# Editing a minibinder against L-2,4-diaminobutyric acid acetyltransferase

How does a small protein settle onto a surface that is part charged, part oily and part bare backbone? Charged groups give up water reluctantly, hydrophobic groups need a close fit, and backbone needs well-aimed hydrogen bonds. Our site, on L-2,4-diaminobutyric acid acetyltransferase from Betaproteobacteria, poses all three problems, with arginines and hydrophobic side chains on helices around a glycine-containing loop.

Target sequence: MNETETSYQQNVEALQYRCARPEDGIAVWKLVQASGTLEANTAYFYLIFCSDFAQTCLIAEYEGKPVGVIVGYHPPKETDTAFCWQIGVHPDWRGLGVASRLLMQWLQLPANRAVRYVTATVATDNEPSDRLFRSLARRLNVNCDVKPHFTESLLEPGHAPEPLYRIGPVDRSREQDAEESMQSARVRV

Starting binder sequence: MKTKFEKDKERLSAYFARMMKEEGLTYFELRRRVLEEGSEEIKQLFDLFTDEELREIAREVLAQ

A model of the two together, with the target as the first chain:
Amino acid sequence: MNETETSYQQNVEALQYRCARPEDGIAVWKLVQASGTLEANTAYFYLIFCSDFAQTCLIAEYEGKPVGVIVGYHPPKETDTAFCWQIGVHPDWRGLGVASRLLMQWLQLPANRAVRYVTATVATDNEPSDRLFRSLARRLNVNCDVKPHFTESLLEPGHAPEPLYRIGPVDRSREQDAEESMQSARVRV
Amino acid sequence: MKTKFEKDKERLSAYFARMMKEEGLTYFELRRRVLEEGSEEIKQLFDLFTDEELREIAREVLAQ
Repeated sequence: MNETETSYQQNVEALQYRCARPEDGIAVWKLVQASGTLEANTAYFYLIFCSDFAQTCLIAEYEGKPVGVIVGYHPPKETDTAFCWQIGVHPDWRGLGVASRLLMQWLQLPANRAVRYVTATVATDNEPSDRLFRSLARRLNVNCDVKPHFTESLLEPGHAPEPLYRIGPVDRSREQDAEESMQSARVRV
Repeated sequence: MKTKFEKDKERLSAYFARMMKEEGLTYFELRRRVLEEGSEEIKQLFDLFTDEELREIAREVLAQ
């Protein structure tokens, strides 16, 4: 029986967090399918995001295998905003705080350091995601504003409407001060 | 009136108190129990908190 050994090997402290790379696309696609809770996009969608948007996509891995993901980007019209399109955790890793850790690590990515707002659309029948994004706002000590966005008339029949969650503004004064100091000092390697 | 977060934290604290004080599990054993046998509801509740927050809740429960 390997149940005890398997449990010890799934230690969250052993998870490594990094940006996506193009070669992750298929593995992320498989992770989303295995999640059981996300609408899977085509494999090509994940190839594009892990390539062109790699800097805003986060991978959690255990021993080189993806077990958690955030797929996101900066809306071109709102450059101080990071949109979380999908967040997923492999079923064997749920219940360990990984989803909340993913969100915090994602917001700390270099590409997100100037971000003041985190956004997502959450279907009105998706209580787990509603609670997850509200917990992020609580952790950051900021407002979570929820407004109509993708209404039923814009979505396929039977799809619940997807209001926009807007979390922020996040205080980035430390990151801004460090960036200004580096620019002023003309930082050398 | 309690917020959703306060209600969620209270539920989690009650779960920790039952598993750690009444059943005598260590924090490690509690984490293993959730992973191996936890309902989807309890796993979702855990996932609203970071690992650091879960540890702090456990310390608070044991200090009481």

The starting design, a 64-residue minibinder, has no reliably predicted position on the target. Each round makes one edit to the best design so far and is judged against it. Every gain, loss and tie described here is a computational estimate, as is every structure.

## Round 1: R31→Q

What happens when an arginine in the binder's second helix gives up its charge? R31→Q comes out far ahead in the prediction. The binder now adopts a definite position, with Q31 resting against the target's L96.

Glutamine is shorter and neutral, so it may be easier to bury beside a leucine, although there are no dependable earlier contacts to compare. The edit is carried forward.

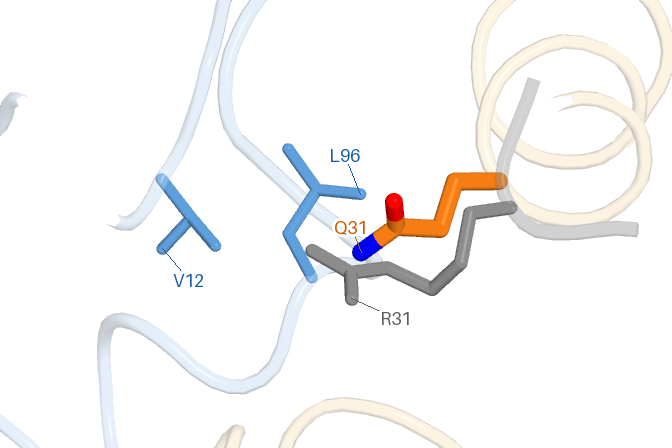
R31→Q near the target's V12 and L96, with the old side chain gray, the new one orange and target residues blue, as in all the close-ups. Throughout, dashed lines are the polar contacts of just the one model drawn; the text counts only contacts that most of the models share.

## Round 2: L48→I

Can isoleucine stand in for leucine in the third helix? L48→I is predicted to destabilize the complex severely. The binder's L48 lies against the target's R131 and L132, while its backbone hydrogen-bonds to S100, S135 and R139. With I48, no convincing arrangement of the complex remains.

Isoleucine branches closer to the backbone, which could disturb both the packing and the geometry of those bonds. L48 stays.

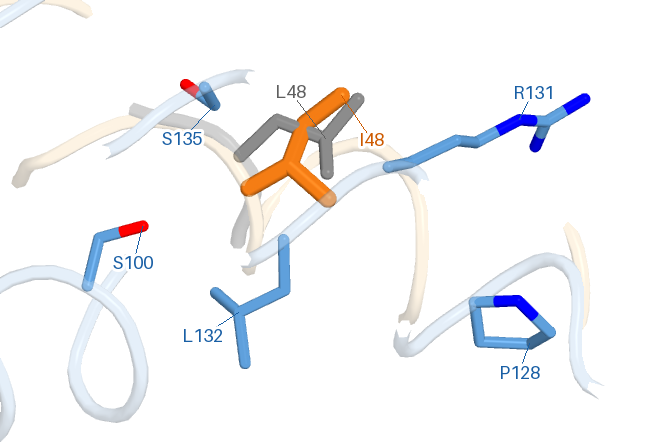
L48→I with the target's S100, P128, R131, L132 and S135.

## Round 3: F49→T

What about threonine in the loop that follows the third helix? F49→T falls far behind in the prediction. The binder's F49 only grazes the target's G97, S100, R138 and R139, yet without it the binder has no dependable placement.

Such light contacts hardly explain the loss. The ring may support the binder's own fold, holding its neighbors in position. The edit is dropped.

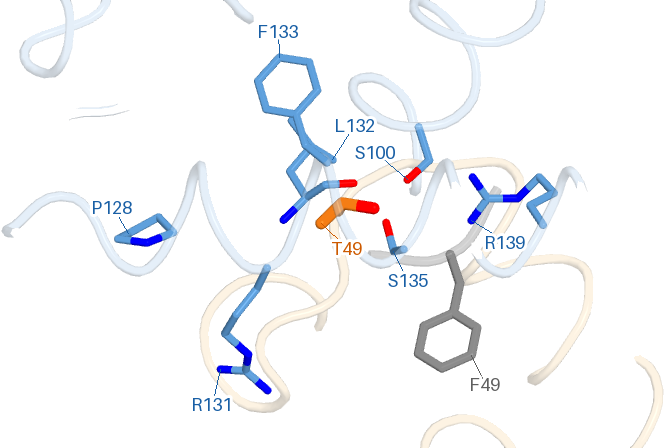
F49→T, overlaid on the earlier design's pose, with the target's S100, P128, R131, L132, F133, S135 and R139.

## Round 4: F28→Q

How does a polar side chain fare in place of a ring in the second helix? F28→Q is predicted to stabilize the complex. The binder's F28 merely brushes the target's Q10, and Q28 makes no lasting contact. Elsewhere, the binder's E52 gains a salt bridge to the target's R101.

Glutamine probably suits a position that the target leaves mostly uncovered, and the distant bridge suggests a small adjustment of the interface. Q28 joins Q31 in the best design so far.

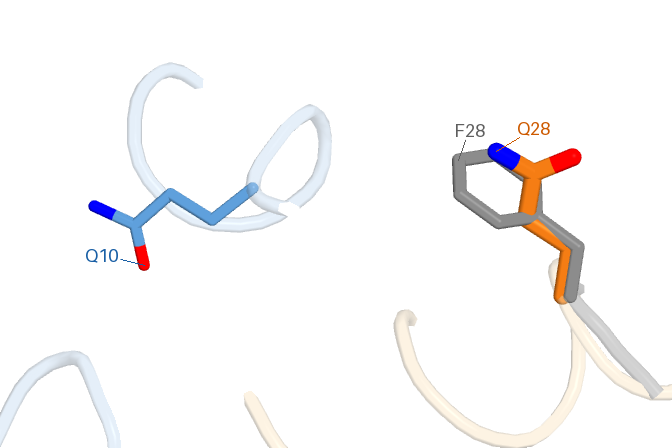
F28→Q beside the target's Q10.

## Round 5: D51→N

Does it matter whether the fourth helix carries an acid or its matching amide? D51→N comes out well behind in the prediction, a large loss. Both side chains touch the target's V12, but D51 forms a salt bridge with the target's R101, whereas N51 hydrogen-bonds to its E13.

Since the shapes are nearly identical, charge is the likely cause: the new hydrogen bond apparently cannot replace the ion pair. D51 is retained.

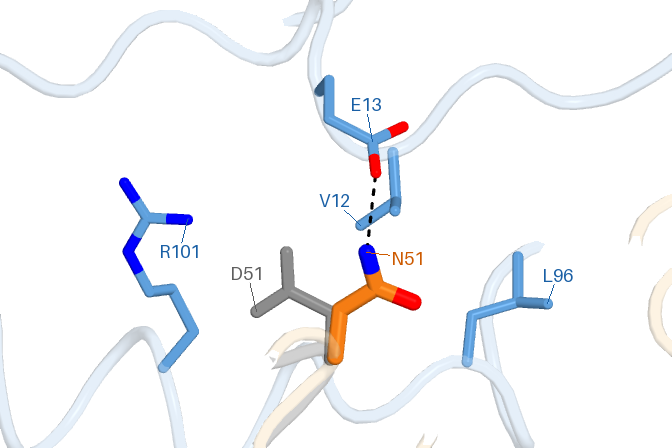
D51→N with the target's V12, E13, L96 and R101.

## Round 6: T50→I

What does a more hydrophobic residue do in the loop just before the fourth helix? T50→I is predicted to destabilize the complex greatly. The binder's T50 sits against the target's S100 and R139. I50 keeps both contacts and reaches R101 as well, but the binder's D51 loses its salt bridge to that arginine.

The extra bulk may crowd R101 away from its partner, so added contact can carry a price. T50 remains.

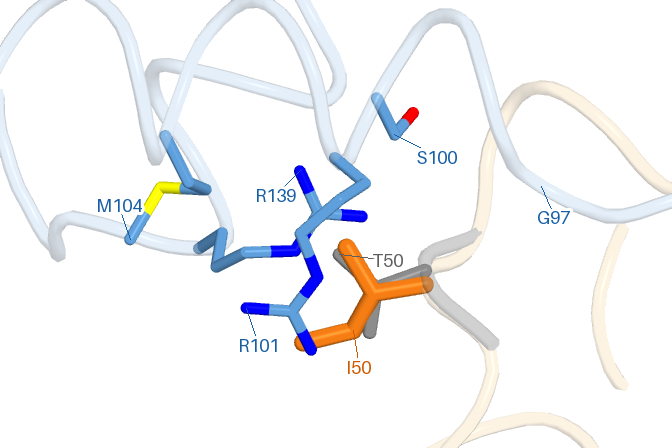
T50→I with the target's G97, S100, R101, M104 and R139.

## Round 7: E36→V

And if valine replaces a glutamate late in the second helix? The prediction puts E36→V far behind. Neither side chain holds a steady contact with the target here, though the bridge from the binder's E52 to the target's R101 disappears.

Local contacts offer no explanation. Valine is a poorer helix former and removes a negative charge, either of which might shift the binder. The glutamate is kept.

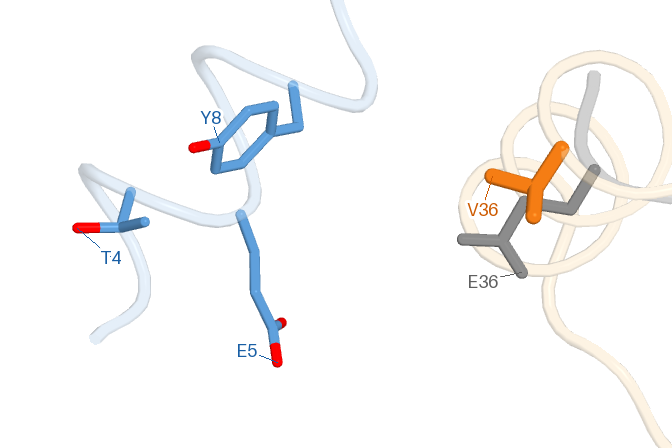
E36→V near the target's T4, E5 and Y8.

## Round 8: Q44→Y

How does the third helix respond to a tyrosine? Q44→Y comes out behind in the prediction. The binder's old and new side chains both lean on the target's P128.

Aromatic rings often stack well on proline, but this one gains no additional partner and may simply be awkward to accommodate. The contacts leave the cause open, and Q44 stays.

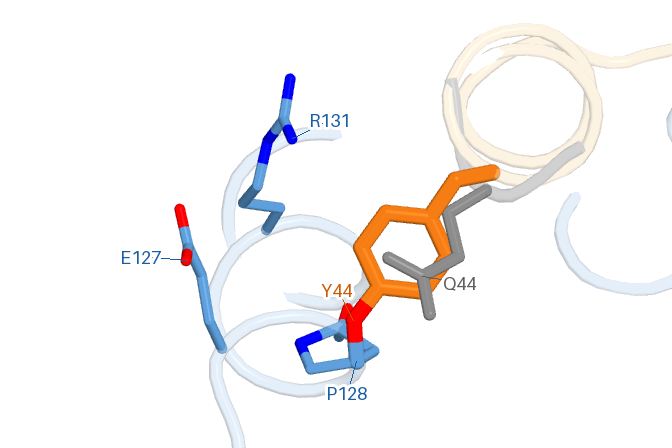
Q44→Y with the target's E127, P128 and R131.

## Round 9: F5→W

Does a larger ring in the first helix change anything? F5→W comes out about level in the prediction. The binder's W5 lies against the target's R138, just as F5 does.

An aromatic face is a natural partner for arginine, and phenylalanine seems to supply enough of one. The best design so far keeps F5.

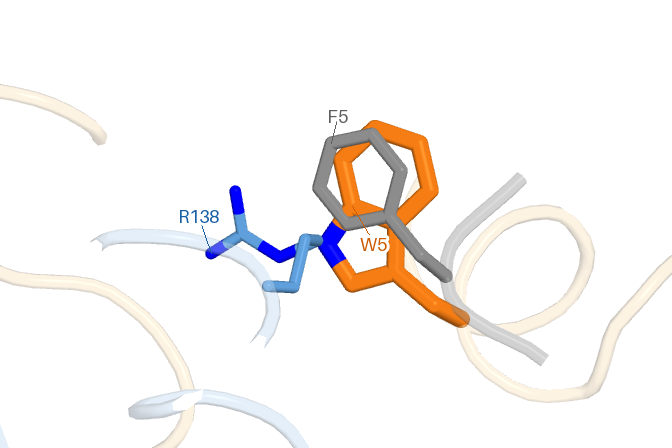
F5→W beside the target's R138.

## Round 10: V34→T

What follows when a methyl group in the second helix becomes a hydroxyl? V34→T is predicted to destabilize the complex sharply. The binder's V34 fits against the target's G95, while T34 makes no persistent contact.

Glycine leaves its backbone open to close packing. Threonine has much the same shape as valine, but its hydroxyl probably prefers water to that enclosed spot. The edit is discarded.

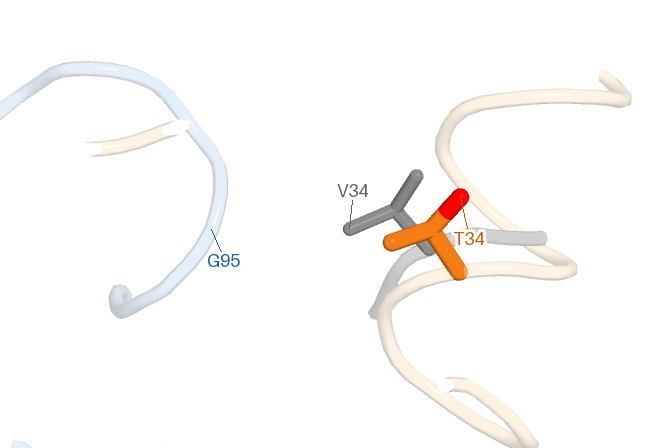
V34→T beside the target's G95.

## Round 11: F49→S

What does serine do at loop position 49? F49→S lands far behind in the prediction. The binder's faint contacts through F49 with the target's G97, S100, R138 and R139 give way to no trustworthy placement at all.

Serine is unbranched, so threonine's branching is unlikely to explain round 3 by itself. Both edits remove a large hydrophobic ring, which fits a structural role for F49. It stays.

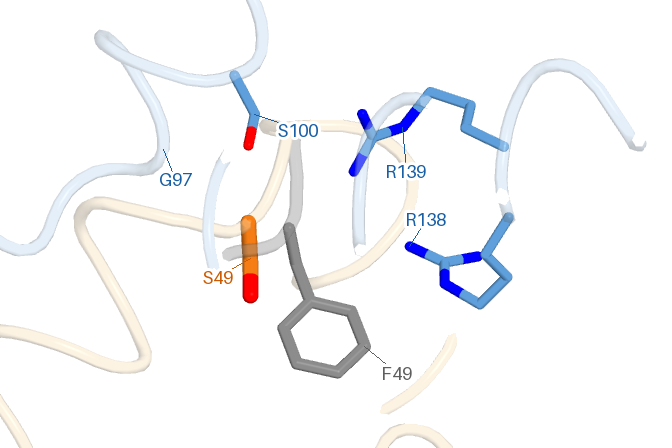
F49→S, overlaid on the earlier design's pose, with the target's G97, S100, R138 and R139.

## Round 12: E53→W

Can tryptophan take over from a glutamate in the fourth helix? E53→W is predicted to destabilize the complex drastically. The binder's E53 forms salt bridges with the target's R138 and R139 and also packs along R139. With W53, the binder's position becomes uncertain.

Tryptophan can stack on arginine, but it cannot balance the charge of this pair, and its bulk may not fit. E53 is retained.

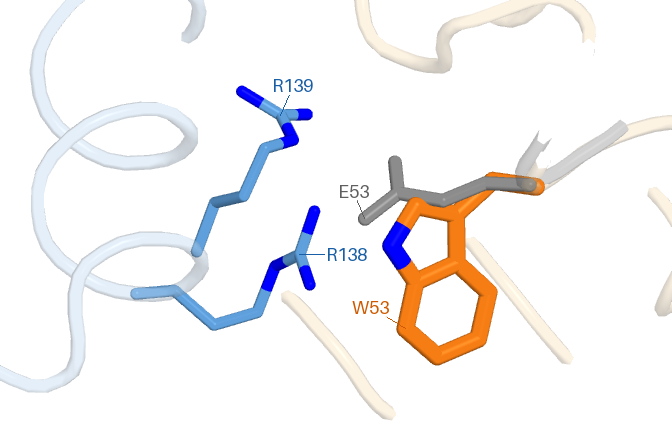
E53→W with the target's R138 and R139.

## Round 13: K4→E

What comes of reversing a charge early in the first helix? K4→E comes out ahead in the prediction. The binder's K4 has a salt bridge to the target's D130 but also sits near the positive R134. E4 has no stable contact with the target.

Relieving that repulsion may be worth more than the lost bridge, and an acid near a helix's start can also steady the helix. E4 is carried forward.

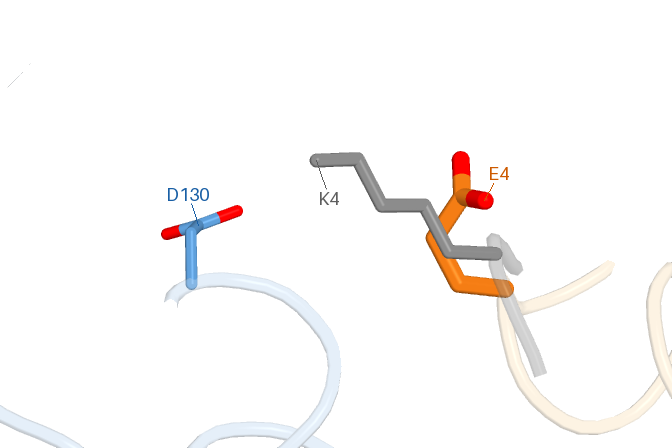
K4→E near the target's D130.

## Round 14: D8→S

One turn along, how does serine compare with aspartate? A large setback puts D8→S behind in the prediction. The binder's D8 pairs with the target's R131, whereas S8 holds on to nothing. The binder also loses K43's packing on the target's R94 and E53's bridge to R138.

These scattered losses suggest that the D8 salt bridge helps orient the whole binder. The aspartate stays.

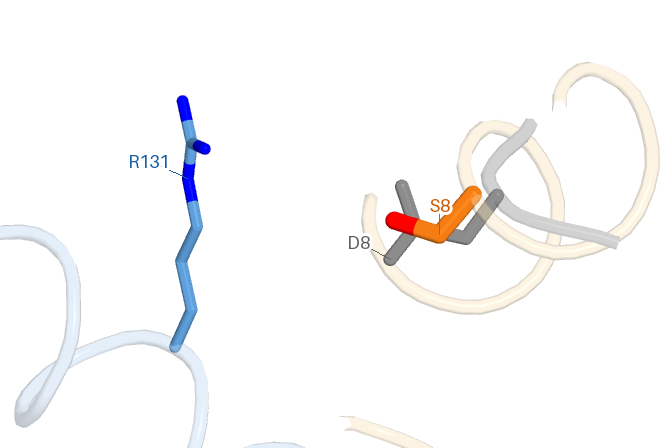
D8→S beside the target's R131.

## Round 15: L35→V

What is the effect of shortening a leucine in the second helix? L35→V is predicted to stabilize the complex. The binder's L35 touches the target's W93 and L96, while V35 touches Y8 and L96. The binder's Q31 now also packs against Y8 and hydrogen-bonds to the backbone of the target's Q9, although L48 loses its packing on S135.

The smaller side chain plausibly lets this helix settle closer to the target's Y8 and Q9. V35 enters the best design so far.

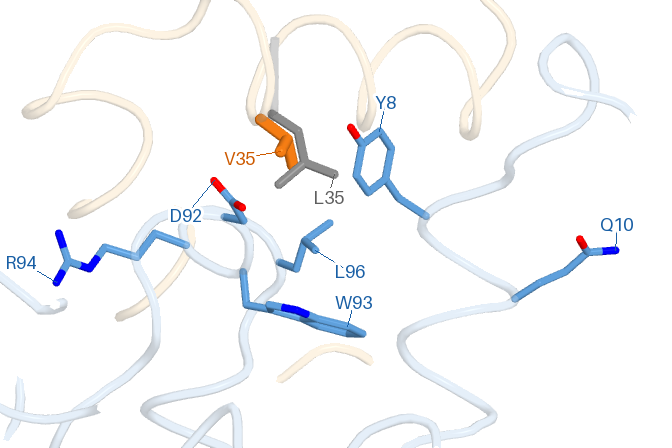
L35→V with the target's Y8, Q10, D92, W93, R94 and L96.

## Round 16: F5→Y

Does a hydroxyl on the first helix's ring make a difference? F5→Y leaves the prediction essentially unchanged. The binder's Y5 rests on the target's R138 as F5 does.

All three aromatic residues perform similarly, suggesting that they offer the arginine an equivalent surface. F5 is kept.

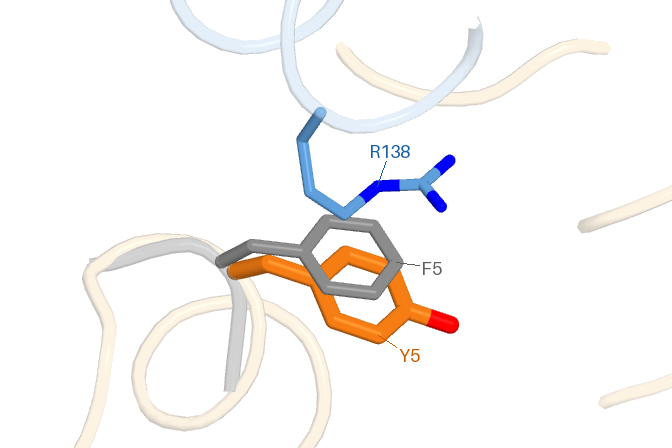
F5→Y beside the target's R138.

## The resulting design

The best design overall combines K4→E, F28→Q, R31→Q and L35→V. It comes out far ahead of the start in the prediction, with a confidently modelled interface.

Final binder sequence: MKTEFEKDKERLSAYFARMMKEEGLTYQELQRRVVEEGSEEIKQLFDLFTDEELREIAREVLAQ

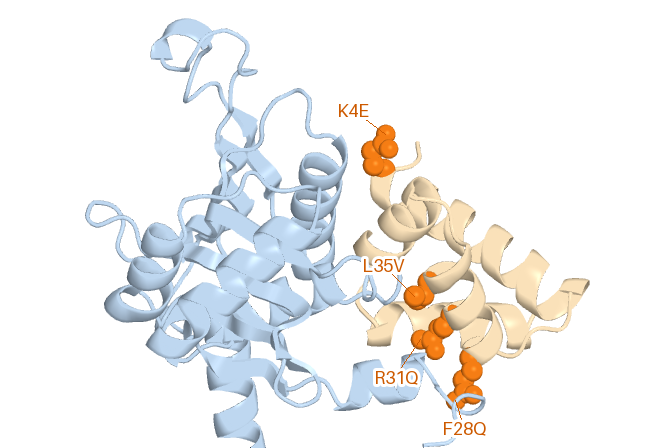
The whole final complex, with the target pale blue, the binder pale orange and side chains that differ from the start as orange spheres.

## What this target wants from a binder

The predictions favor acids facing the target's arginines: binder D8 at R131, D51 at R101 and E53 at R139. Leaving positive charge off binder position 4, near the target's R134, is also favored.

Around the target's Y8, Q9, G95 and L96, they favor neutral Q31 and compact, hydrophobic V34 and V35. In the final model the binder's E36 also hydrogen-bonds to Y8, and its D47, never edited, hydrogen-bonds to the backbone of the target's G95, L96 and G97.

At the center, the predictions favor the binder's L48 against the target's R131 and L132, followed by bulky F49 and small T50. Glutamine is preferred to the aromatics tried at binder positions 28 and 44, while position 5 accepts phenylalanine, tyrosine or tryptophan against the target's R138.

On this computed evidence, avoid removing the paired acids, putting isoleucine at binder position 48 or 50, making 34 polar, placing valine at 36, or replacing F49 with a small polar residue.